# Substitutions in an antibody Fv against a TfoX/Sxy family protein

The target is a TfoX/Sxy family protein from Alphaproteobacteria; the sequence shown may be one domain of it.

Target sequence: MGTSDSVKILAERVRAIIDKPTVVKRMFGGLTFMLNGNMLCCISTKGLMARVGAAAEADALTRPFATRCLGAGRPMAGFILVDHRGVASDTDLRIWVELALDYVGNLPPKKPKTRKTSPHKPEMTTRTSRKVS

Starting Fv, heavy chain (H:) and light chain (L:), each numbered sequentially from 1: VH: DVQLQESGPSLVKPSQTLSLTCSVTGDSITDRASSWIRKFPGNRLEYMGFVKNEGEIIYNPSLKSRISITRDTSKNQYYLDLNSVTTEDTATYYCANGALEYWGQGTLVTVSA VL: DIVLTQSPATLSVTPGNSVSLSCRASQSVYKNLHWYQQKSHESPRLLIKYASTLESGIPSRFSGSGSGTDFTLSINSVETEDFGMYFCQQSFSPPTTFGGGTKLEIK

Computed backbone of the complex, before any changes:
């Protein structure tokens, strides 16, 4: 059972919840969902990193299996790492993803940097209606 | 399957310290945040503070000068100390996990001369 | 501190009828609003978390809705075991605060 399989499975579960267009990139040590240029969440072998925002951080840390994210050994304000056990159920995963959507969905879009002179690949968006099957 | 139980005195004199214990079974206090809540006469609930699974403590600012929350992970217990109590601290005290999903039965503490 | 105002303070209902309980926040709490039931001589019981997510083991006649500042707990076809106090609680901005409660009583 490879690490990449568990990451792919969790990423598919997350994609099924998101009802807004997102772009998936390899960032922050995993598969990162971007919403309007802002990091929404990242799936790695450690579980789910969710951007809930600094105001929601205290609540998030009361939840089972939730800890502060560290970047270069320092706390990343507004980012919560949720162990796989904390997102095992679809109900719990949805709570985390929706917390992130509520925060990140209200952030201003990030302006493209100099190396982005064309639109993102819009066909890589995630939808809440599930991928067509 | 998770159970929380408060224990401690039911009567405390003004100016003394109110000390309560929460005993937890069916879960480890190192896996989830642990909290204290109280309910005053008249049904007003107040969140007092919590200790995170890794040990960081966060207090309600209104109590910060008087409250201490500690724990003993080997006994799977956590504790409330509320200093310098007055009759206004008379309430039913509950322990609960940090997300307030599981609550103890509550213990009435009366502060009276 | 975020103030949660619950209304009505008391709601009288005949079993079998449906009711809605209101919780209004003094500022946006997004979806970080939770509902509890407390019957006489019992501890609070979590019913709804994050505005609309039903806690495991809670009957489906309970439902929650709302976001931002206005939230509603609905009980479809009230049963006799539902009488008691109902509290909302916000977890968006420290300190965590509770509403003053709505007493649901038999008419």
């Amino acid at each position: 059972m490879g690490t990449s399989d568990s990451v792919k499975i969790l990423a598919e579960r997350v994609r099924a919840i998101i009802d807004k267009p997102t772009v998936v990139k390899r960032m922050f040590g995993g598969l990162t969902f971007m919403l309007n240029g802002n990091m929404l969440c990242c799936i790695s072998t450690k579980g789910l990193m969710a951007r809930v925002g600094a105001a929601a951080e205290a609540d998030a840390l009361t939840r089972p299996f939730a800890t502060r994210c560290l970047g270069a050994g320092r706390p990343m304000a507004g980012f919560i790492l949720v162990d796989h056990r904390g997102v095992a159920s679809d109900t719990d995963l949805r709570i985390w993803v929706e917390l992130a959507l509520d925060y990140v969905g209200n952030l201003p879009p990030k302006k493209p940097k100099t190396r982005k002179t064309s639109p993102h690949k819009p066909e890589m968006t995630t939808r809440t209606s599930r991928k067509v099957s | 399957d998770v159970q929380l139980q408060e224990s401690g005195p039911s009567l405390v004199k003004p100016s003394q310290t109110l000390s309560l214990t929460c005993s937890v079974t069916g879960d480890s206090i190192t896996d989830r945040a642990s909290s204290w809540i109280r309910k005053f006469p008249g049904n007003r609930l107040e969140y007092m503070g919590f200790v995170k699974n890794e040990g960081e403590i966060i207090y309600n600012p209104s109590l910060k000068s008087r409250i201490s929350i500690t724990r003993d992970t080997s006994k799977n217990q956590y504790y409330l100390d509320l200093n310098s109590v007055t009759t206004e601290d008379t309430a039913t005290y509950y322990c609960a996990n940090g997300a307030l999903e599981y609550w103890g039965q509550g213990t009435l503490v009366t502060v009276s001369a | 501190d975020i103030v949660l105002t619950q209304s009505p303070a008391t709601l009288s209902v005949t079993p079998g009828n449906s009711v809605s309980l209101s919780c209004r926040a003094s500022q946006s709490v997004y979806k970080n609003l939770h509902w509890y039931q407390q019957k006489s001589h019992e501890s609070p019981r979590l019913l709804i978390k994050y505005a609309s997510t039903l806690e495991s083991g809670i009957p489906s006649r309970f439902s929650g809705s709302g976001s931002g500042t206005d939230f509603t707990l609905s009980i479809n076809s009230v049963e006799t075991e539902d009488f008691g106090m109902y509290f909302c609680q916000q977890s968006f901005s420290p300190p965590t605060t509770f509403g003053g409660g709505t007493k649901l009583e038999i008419k």

Every structure and every binding outcome described here was computed, not measured, so all conclusions about binding are predictions.

1. Step 1 combined H:G98R with L:S91D, using the starting Fv as the template, meaning the best design so far. H:Gly98, in CDR-H3, made only a marginal contact with target Thr62. L:Ser91, in CDR-L3, packed against target Asp59 and hydrogen-bonded to it. The pair was predicted to diminish binding by a large margin, and the template stayed as it was. The model gave no reliable placement for either new side chain. One likely factor is charge, since L:S91D set an acid beside the acidic Asp59.

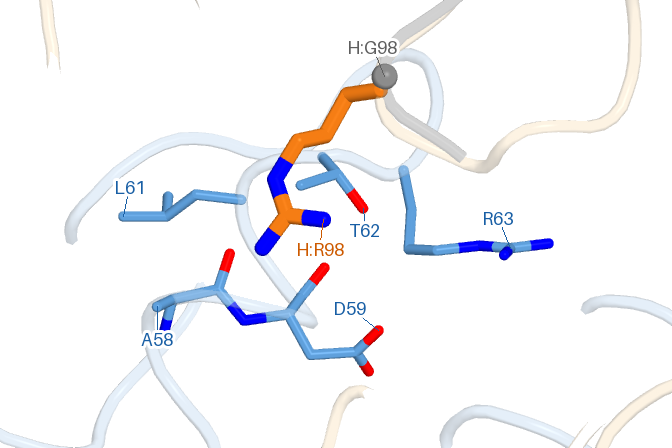
H:G98R laid onto the template's pose, with the old side chain in gray, the new one in orange and target Ala58, Asp59, Leu61, Thr62 and Arg63 in blue. Each close-up shows one of several predicted models, with close polar atoms joined by dashes; the description keeps to bonds found in a majority of the models.

2. Step 2 joined H:F50W + L:Y50R. H:Phe50, in CDR-H2, packed on target Thr62. L:Tyr50, in CDR-L2, hydrogen-bonded to target Asp59 and lay against Arg63, Ile95 and Leu99. The double variant scored below the template, which was kept. Its pose was too uncertain to yield new contacts. L:Y50R exchanged an aromatic ring for a positive charge near the target's own Arg63, which may have been unfavorable; the share due to H:F50W is unknown.

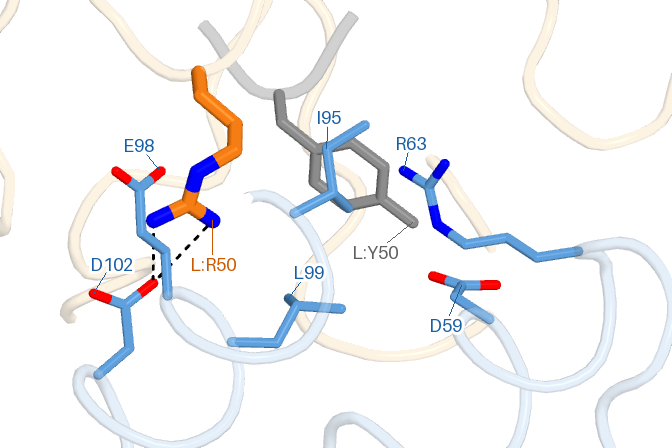
L:Y50R near target Asp59, Arg63, Ile95, Glu98, Leu99 and Asp102.

3. Two CDR-L2 substitutions, L:Y50F + L:T53R, made up step 3. L:Tyr50 had the contacts just described, while L:Thr53 only grazed target Thr91 and Ile95. Computed binding went down sharply, and neither substitution was carried forward. No dependable contacts could be read for the new residues. Phe retains the ring of Tyr but lacks its hydroxyl, so a lost hydrogen bond to Asp59 is a plausible contributor, though L:T53R changed at the same time.

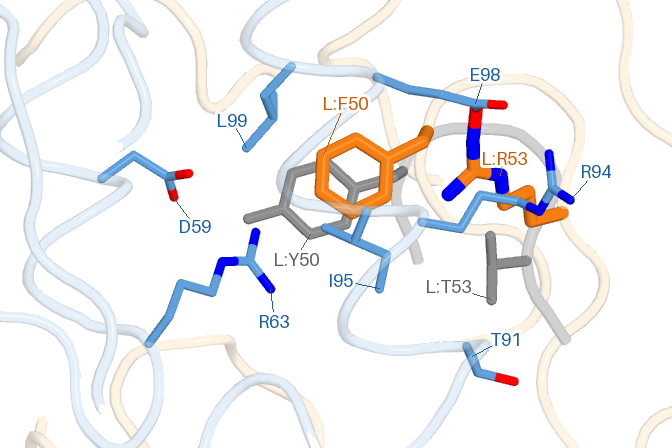
L:Y50F and L:T53R near target Asp59, Arg63, Thr91, Arg94, Ile95, Glu98 and Leu99.

4. Step 4 turned to the heavy chain with H:A33D + H:A99V. H:Ala33, in CDR-H1, packed on target Thr62, and H:Ala99, in CDR-H3, packed on target Arg63. The pair scored far below the template, which remained in place. Here too the predicted placement was not firm enough to interpret. H:A33D replaced a small nonpolar side chain with a larger, charged one at a packed contact, a probable cost, but the pair does not separate its effect from that of H:A99V.

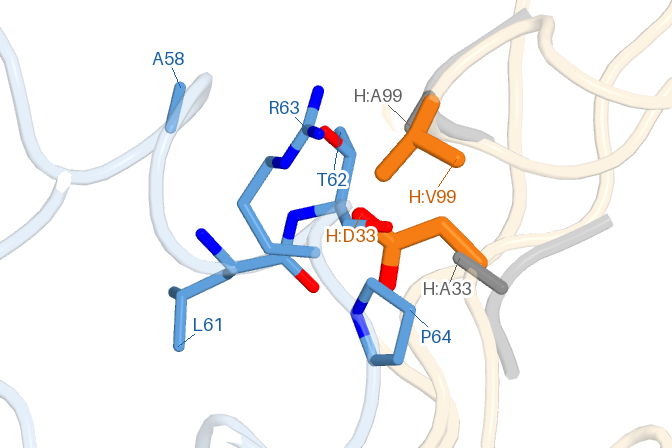
H:A33D and H:A99V laid onto the template's pose, near target Ala58, Leu61, Thr62, Arg63 and Pro64.

5. Step 5 was a single substitution, L:N32Y, in CDR-L1. L:Asn32 had only slight contact with target Asp59 and Leu99. The change was predicted to boost binding by a large margin, and L:Tyr32 became part of the template. The new side chain packed on Ala56, Asp59 and Leu99. Nearby, L:Tyr50 now also packed on Asp59, and L:Phe92 on Ala56. The larger aromatic surface of Tyr probably explains the fuller contact, and with nothing else changed, the gain belongs to this substitution.

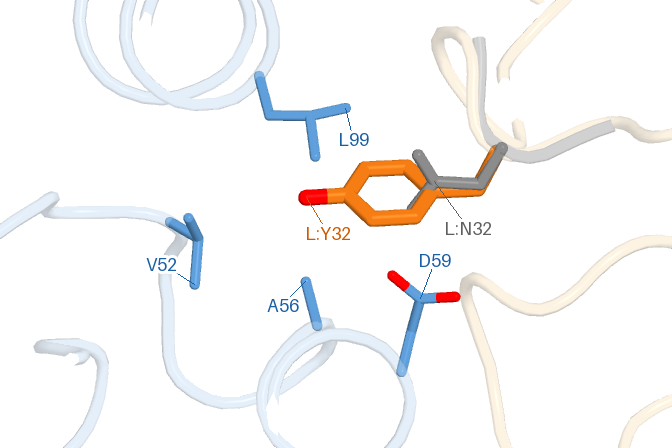
L:N32Y near target Val52, Ala56, Asp59 and Leu99.

6. Step 6 paired H:G98R with L:Y32N, the latter restoring the starting residue. H:Gly98 still had its marginal contact with target Thr62, and L:Tyr32 packed on Ala56, Asp59 and Leu99. Computed binding went down by a wide margin, so L:Tyr32 and H:Gly98 both stayed. The model was not sure of the new arrangement. Losing the aromatic contact at L:32 would be expected to hurt, in keeping with step 5, while any added harm from H:G98R cannot be isolated.

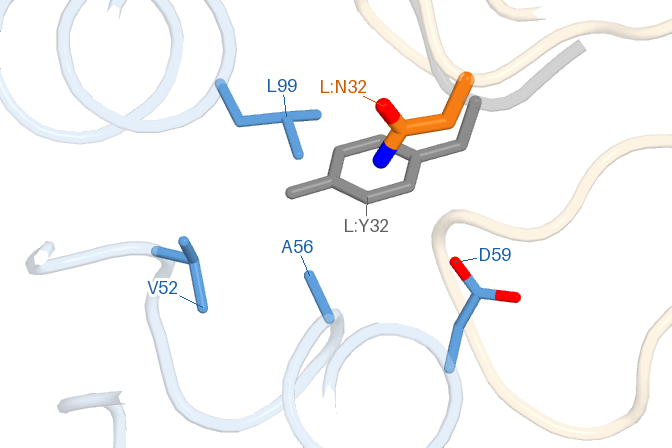
L:Y32N near target Val52, Ala56, Asp59 and Leu99.

7. In step 7 the substitutions were H:F50L + L:Y50K. H:Phe50 packed on target Thr62. L:Tyr50 now hydrogen-bonded to both Asp59 and Arg63 and packed on those two residues, Ile95 and Leu99. The variant scored far below the template and was set aside. Its contacts could not be assigned with confidence. Lys, like Arg in step 2, lacks an aromatic ring and brings a positive charge close to Arg63, which is the likeliest difficulty on the light-chain side.

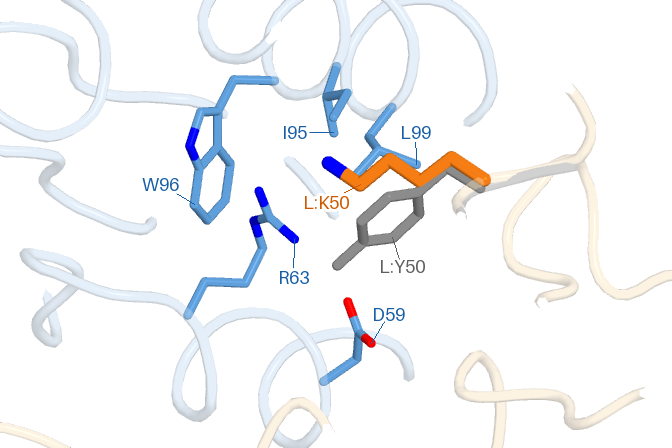
L:Y50K laid onto the template's pose, near target Asp59, Arg63, Ile95, Trp96 and Leu99.

8. Step 8 tested L:T53I alone. L:Thr53, in CDR-L2, packed on target Ile95. Predicted binding was essentially unchanged, and the template kept Thr. L:Ile53 packed on Ile95 and also reached Arg94, while H:Asp31 gained a contact with Phe65. The contacts do not explain why these additions brought no benefit.

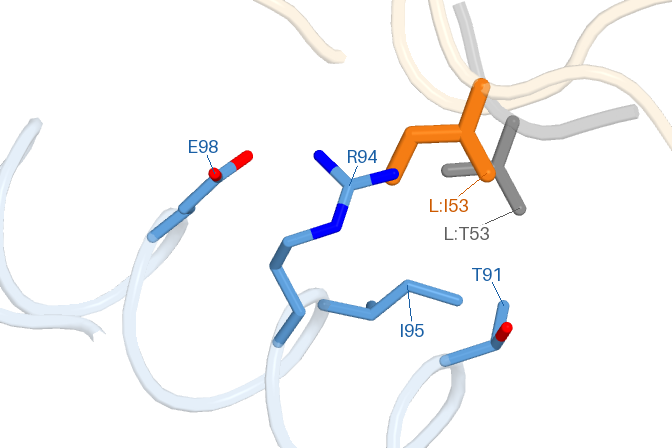
L:T53I near target Thr91, Arg94, Ile95 and Glu98.

9. Step 9 placed L:Y50H beside L:T53S. L:Tyr50 held its hydrogen bonds to target Asp59 and Arg63 and its packing on Asp59, Arg63, Ile95 and Leu99; L:Thr53 packed on Ile95. This pair was predicted to diminish binding strongly, and the template did not change. No trustworthy new contacts emerged. His has a smaller ring than Tyr and no hydroxyl, so it may replace neither the packing nor the hydrogen bonds, although L:T53S could have contributed.

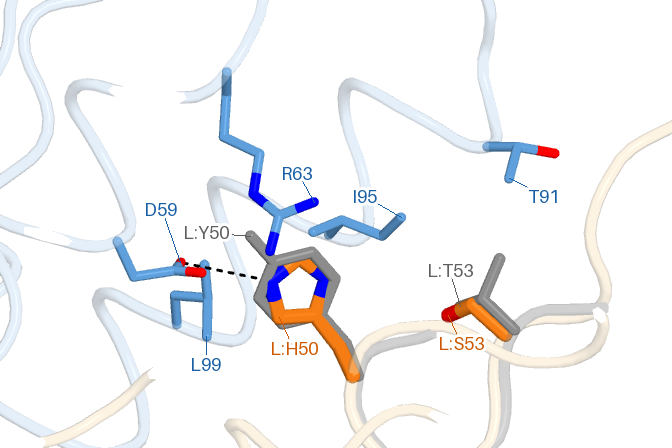
L:Y50H and L:T53S near target Asp59, Arg63, Thr91, Ile95 and Leu99.

10. Step 10 made one substitution, H:S34W, in CDR-H1. H:Ser34 had no steady contact with the target. The variant scored about level with the template, and Ser was retained. H:Trp34 found no steady target contact either, and the neighboring H:Arg32 lost its packing on Pro64. A side chain that does not reach the target would be expected to have little direct effect, whatever its size.

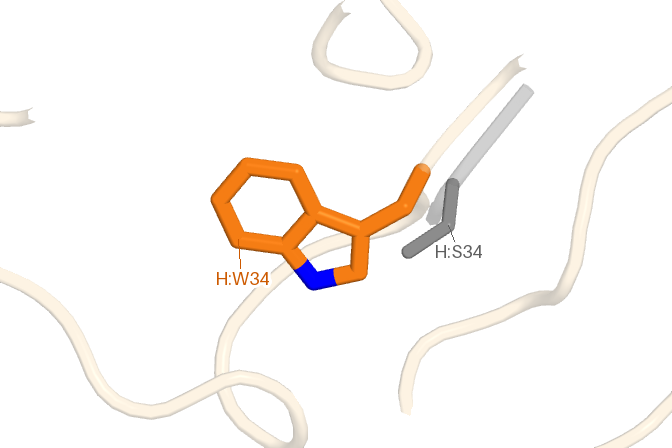
H:S34W, with no target residue close enough to be drawn.

11. Step 11 combined H:A33Q with L:F92M. H:Ala33 packed on target Thr62, and L:Phe92, in CDR-L3, packed on Ala55 and Ala56. Computed binding went down by a large margin, leaving the template as before. Yet H:Gln33 still packed on Thr62, and its side chain hydrogen-bonded to the backbone of Leu61. L:Met92 kept Ala55 but lost Ala56, while L:Pro94 gained packing on Ala58. That modest reshuffling does not account for so large a drop.

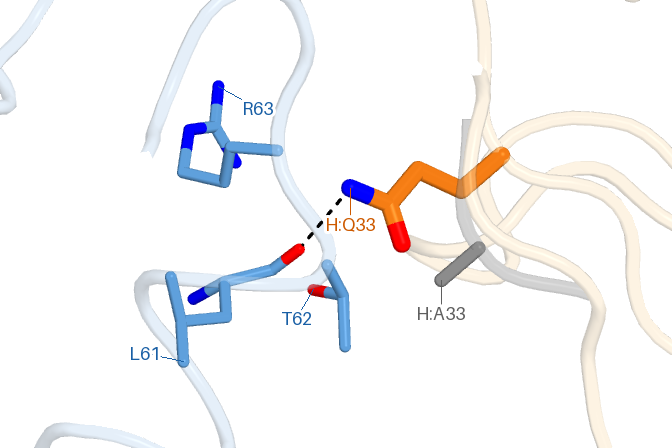
H:A33Q near target Leu61, Thr62 and Arg63.

12. Step 12 brought together H:I58L and L:F92Y. H:Ile58, in CDR-H2, had no steady target contact; L:Phe92 packed on Ala55 and Ala56. The pair scored above the template, a plain gain, and both substitutions were carried forward. H:Leu58 made only a marginal contact with Ala58, and L:Tyr92 kept the same packing as Phe. The larger change was at H:Lys52, whose side chain now hydrogen-bonded to the backbones of Leu61, Arg63 and Ala66, gave up its packing on Leu61 and no longer sat close to the like-charged Arg68. That shift may underlie the gain, but neither substitution can be credited alone.

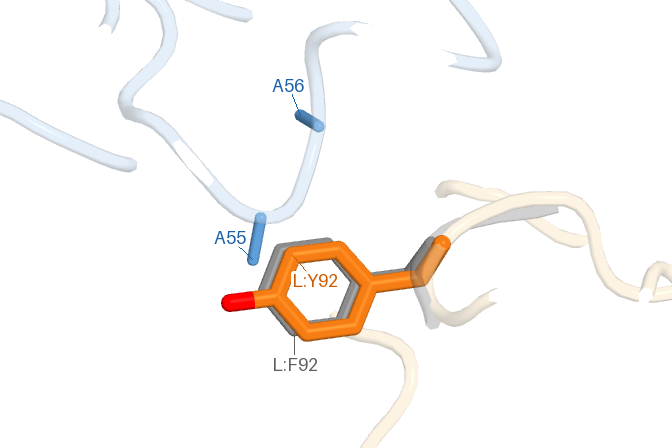
L:F92Y near target Ala55 and Ala56.

13. Step 13 used H:G98R + L:Y50W. H:Gly98 touched target Thr62 only lightly, and L:Tyr50 hydrogen-bonded to Asp59 while packing on Asp59, Arg63, Ile95 and Leu99. Binding was predicted to be much weaker, and the template was unaltered. The new side chains had no well-defined placement. Trp is aromatic but bulkier than Tyr and without its hydroxyl, which may have mattered at L:50; the effect of H:G98R remains mixed with it.

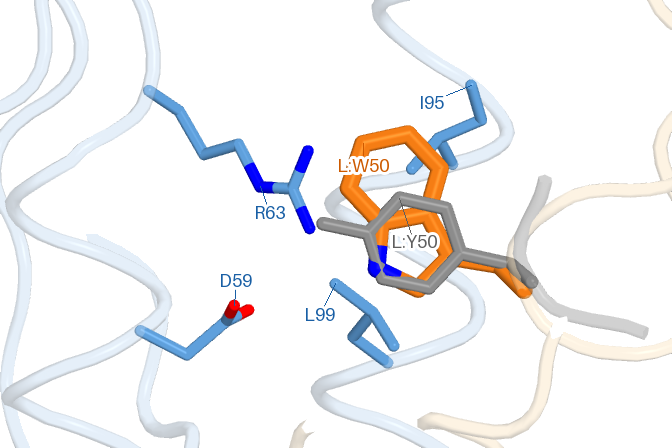
L:Y50W near target Asp59, Arg63, Ile95 and Leu99.

14. Step 14 paired H:R32Y with L:Y30R. H:Arg32, in CDR-H1, packed on target Pro64 and Phe65, whereas L:Tyr30, in CDR-L1, had no steady contact. Computed binding went up, again by a plain margin, and both substitutions entered the template. H:Tyr32 kept Pro64. L:Arg30 packed on Asp102, formed a salt bridge with it and hydrogen-bonded to its backbone. On the other side, H:Ala99 lost its packing on Arg63, and H:Glu101 its salt bridge there. Opposite charges make the Asp102 contact a likely source of the gain, although H:R32Y came with it.

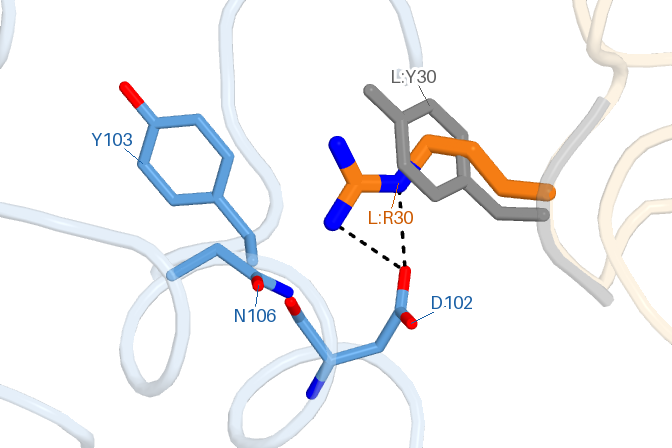
L:Y30R near target Asp102, Tyr103 and Asn106.

The step 14 design was the best overall, predicted to bind far better than the starting Fv. It carries L:N32Y, H:I58L, L:F92Y, H:R32Y and L:Y30R.

Final Fv, heavy and light chains: VH: DVQLQESGPSLVKPSQTLSLTCSVTGDSITDYASSWIRKFPGNRLEYMGFVKNEGEILYNPSLKSRISITRDTSKNQYYLDLNSVTTEDTATYYCANGALEYWGQGTLVTVSA VL: DIVLTQSPATLSVTPGNSVSLSCRASQSVRKYLHWYQQKSHESPRLLIKYASTLESGIPSRFSGSGSGTDFTLSINSVETEDFGMYFCQQSYSPPTTFGGGTKLEIK

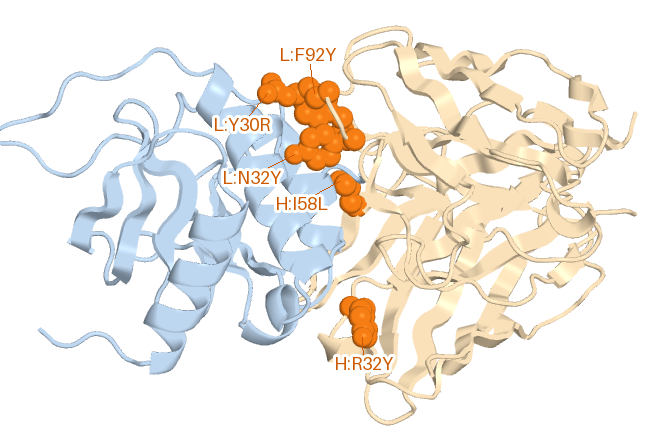
The whole final complex, with the target in pale blue, the binder in pale orange and the side chains that differ from the start as orange spheres.

What this target wants, according to the predictions, is a light chain that presents aromatic side chains to the surface around Ala55, Ala56, Asp59 and Leu99. The clearest case is L:32, where Tyr alone brought a large gain over Asn. At L:50 the predictions favor keeping Tyr, which combines a ring with a hydroxyl: Arg, Phe, Lys, His and Trp all came out lower, though always with a second substitution. At L:92, Tyr was in a favorable pair and Met in an unfavorable one, which leans toward an aromatic residue without proving it.

Charge should complement the target. A basic residue at L:30 suits Asp102, with credit shared with H:R32Y, and H:Glu56, never varied, pairs with Arg68. An acid at L:91, facing Asp59, is best avoided, as are basic residues at L:50, near Arg63.

On the heavy chain, the predictions favor leaving Gly at H:98 and small Ala at H:33, and keeping Phe at H:50, where it packs on Thr62. Every test of those positions was paired, so this is caution rather than proof. L:T53I and H:S34W made little difference, which suggests that effort is better spent where side chains meet the target firmly.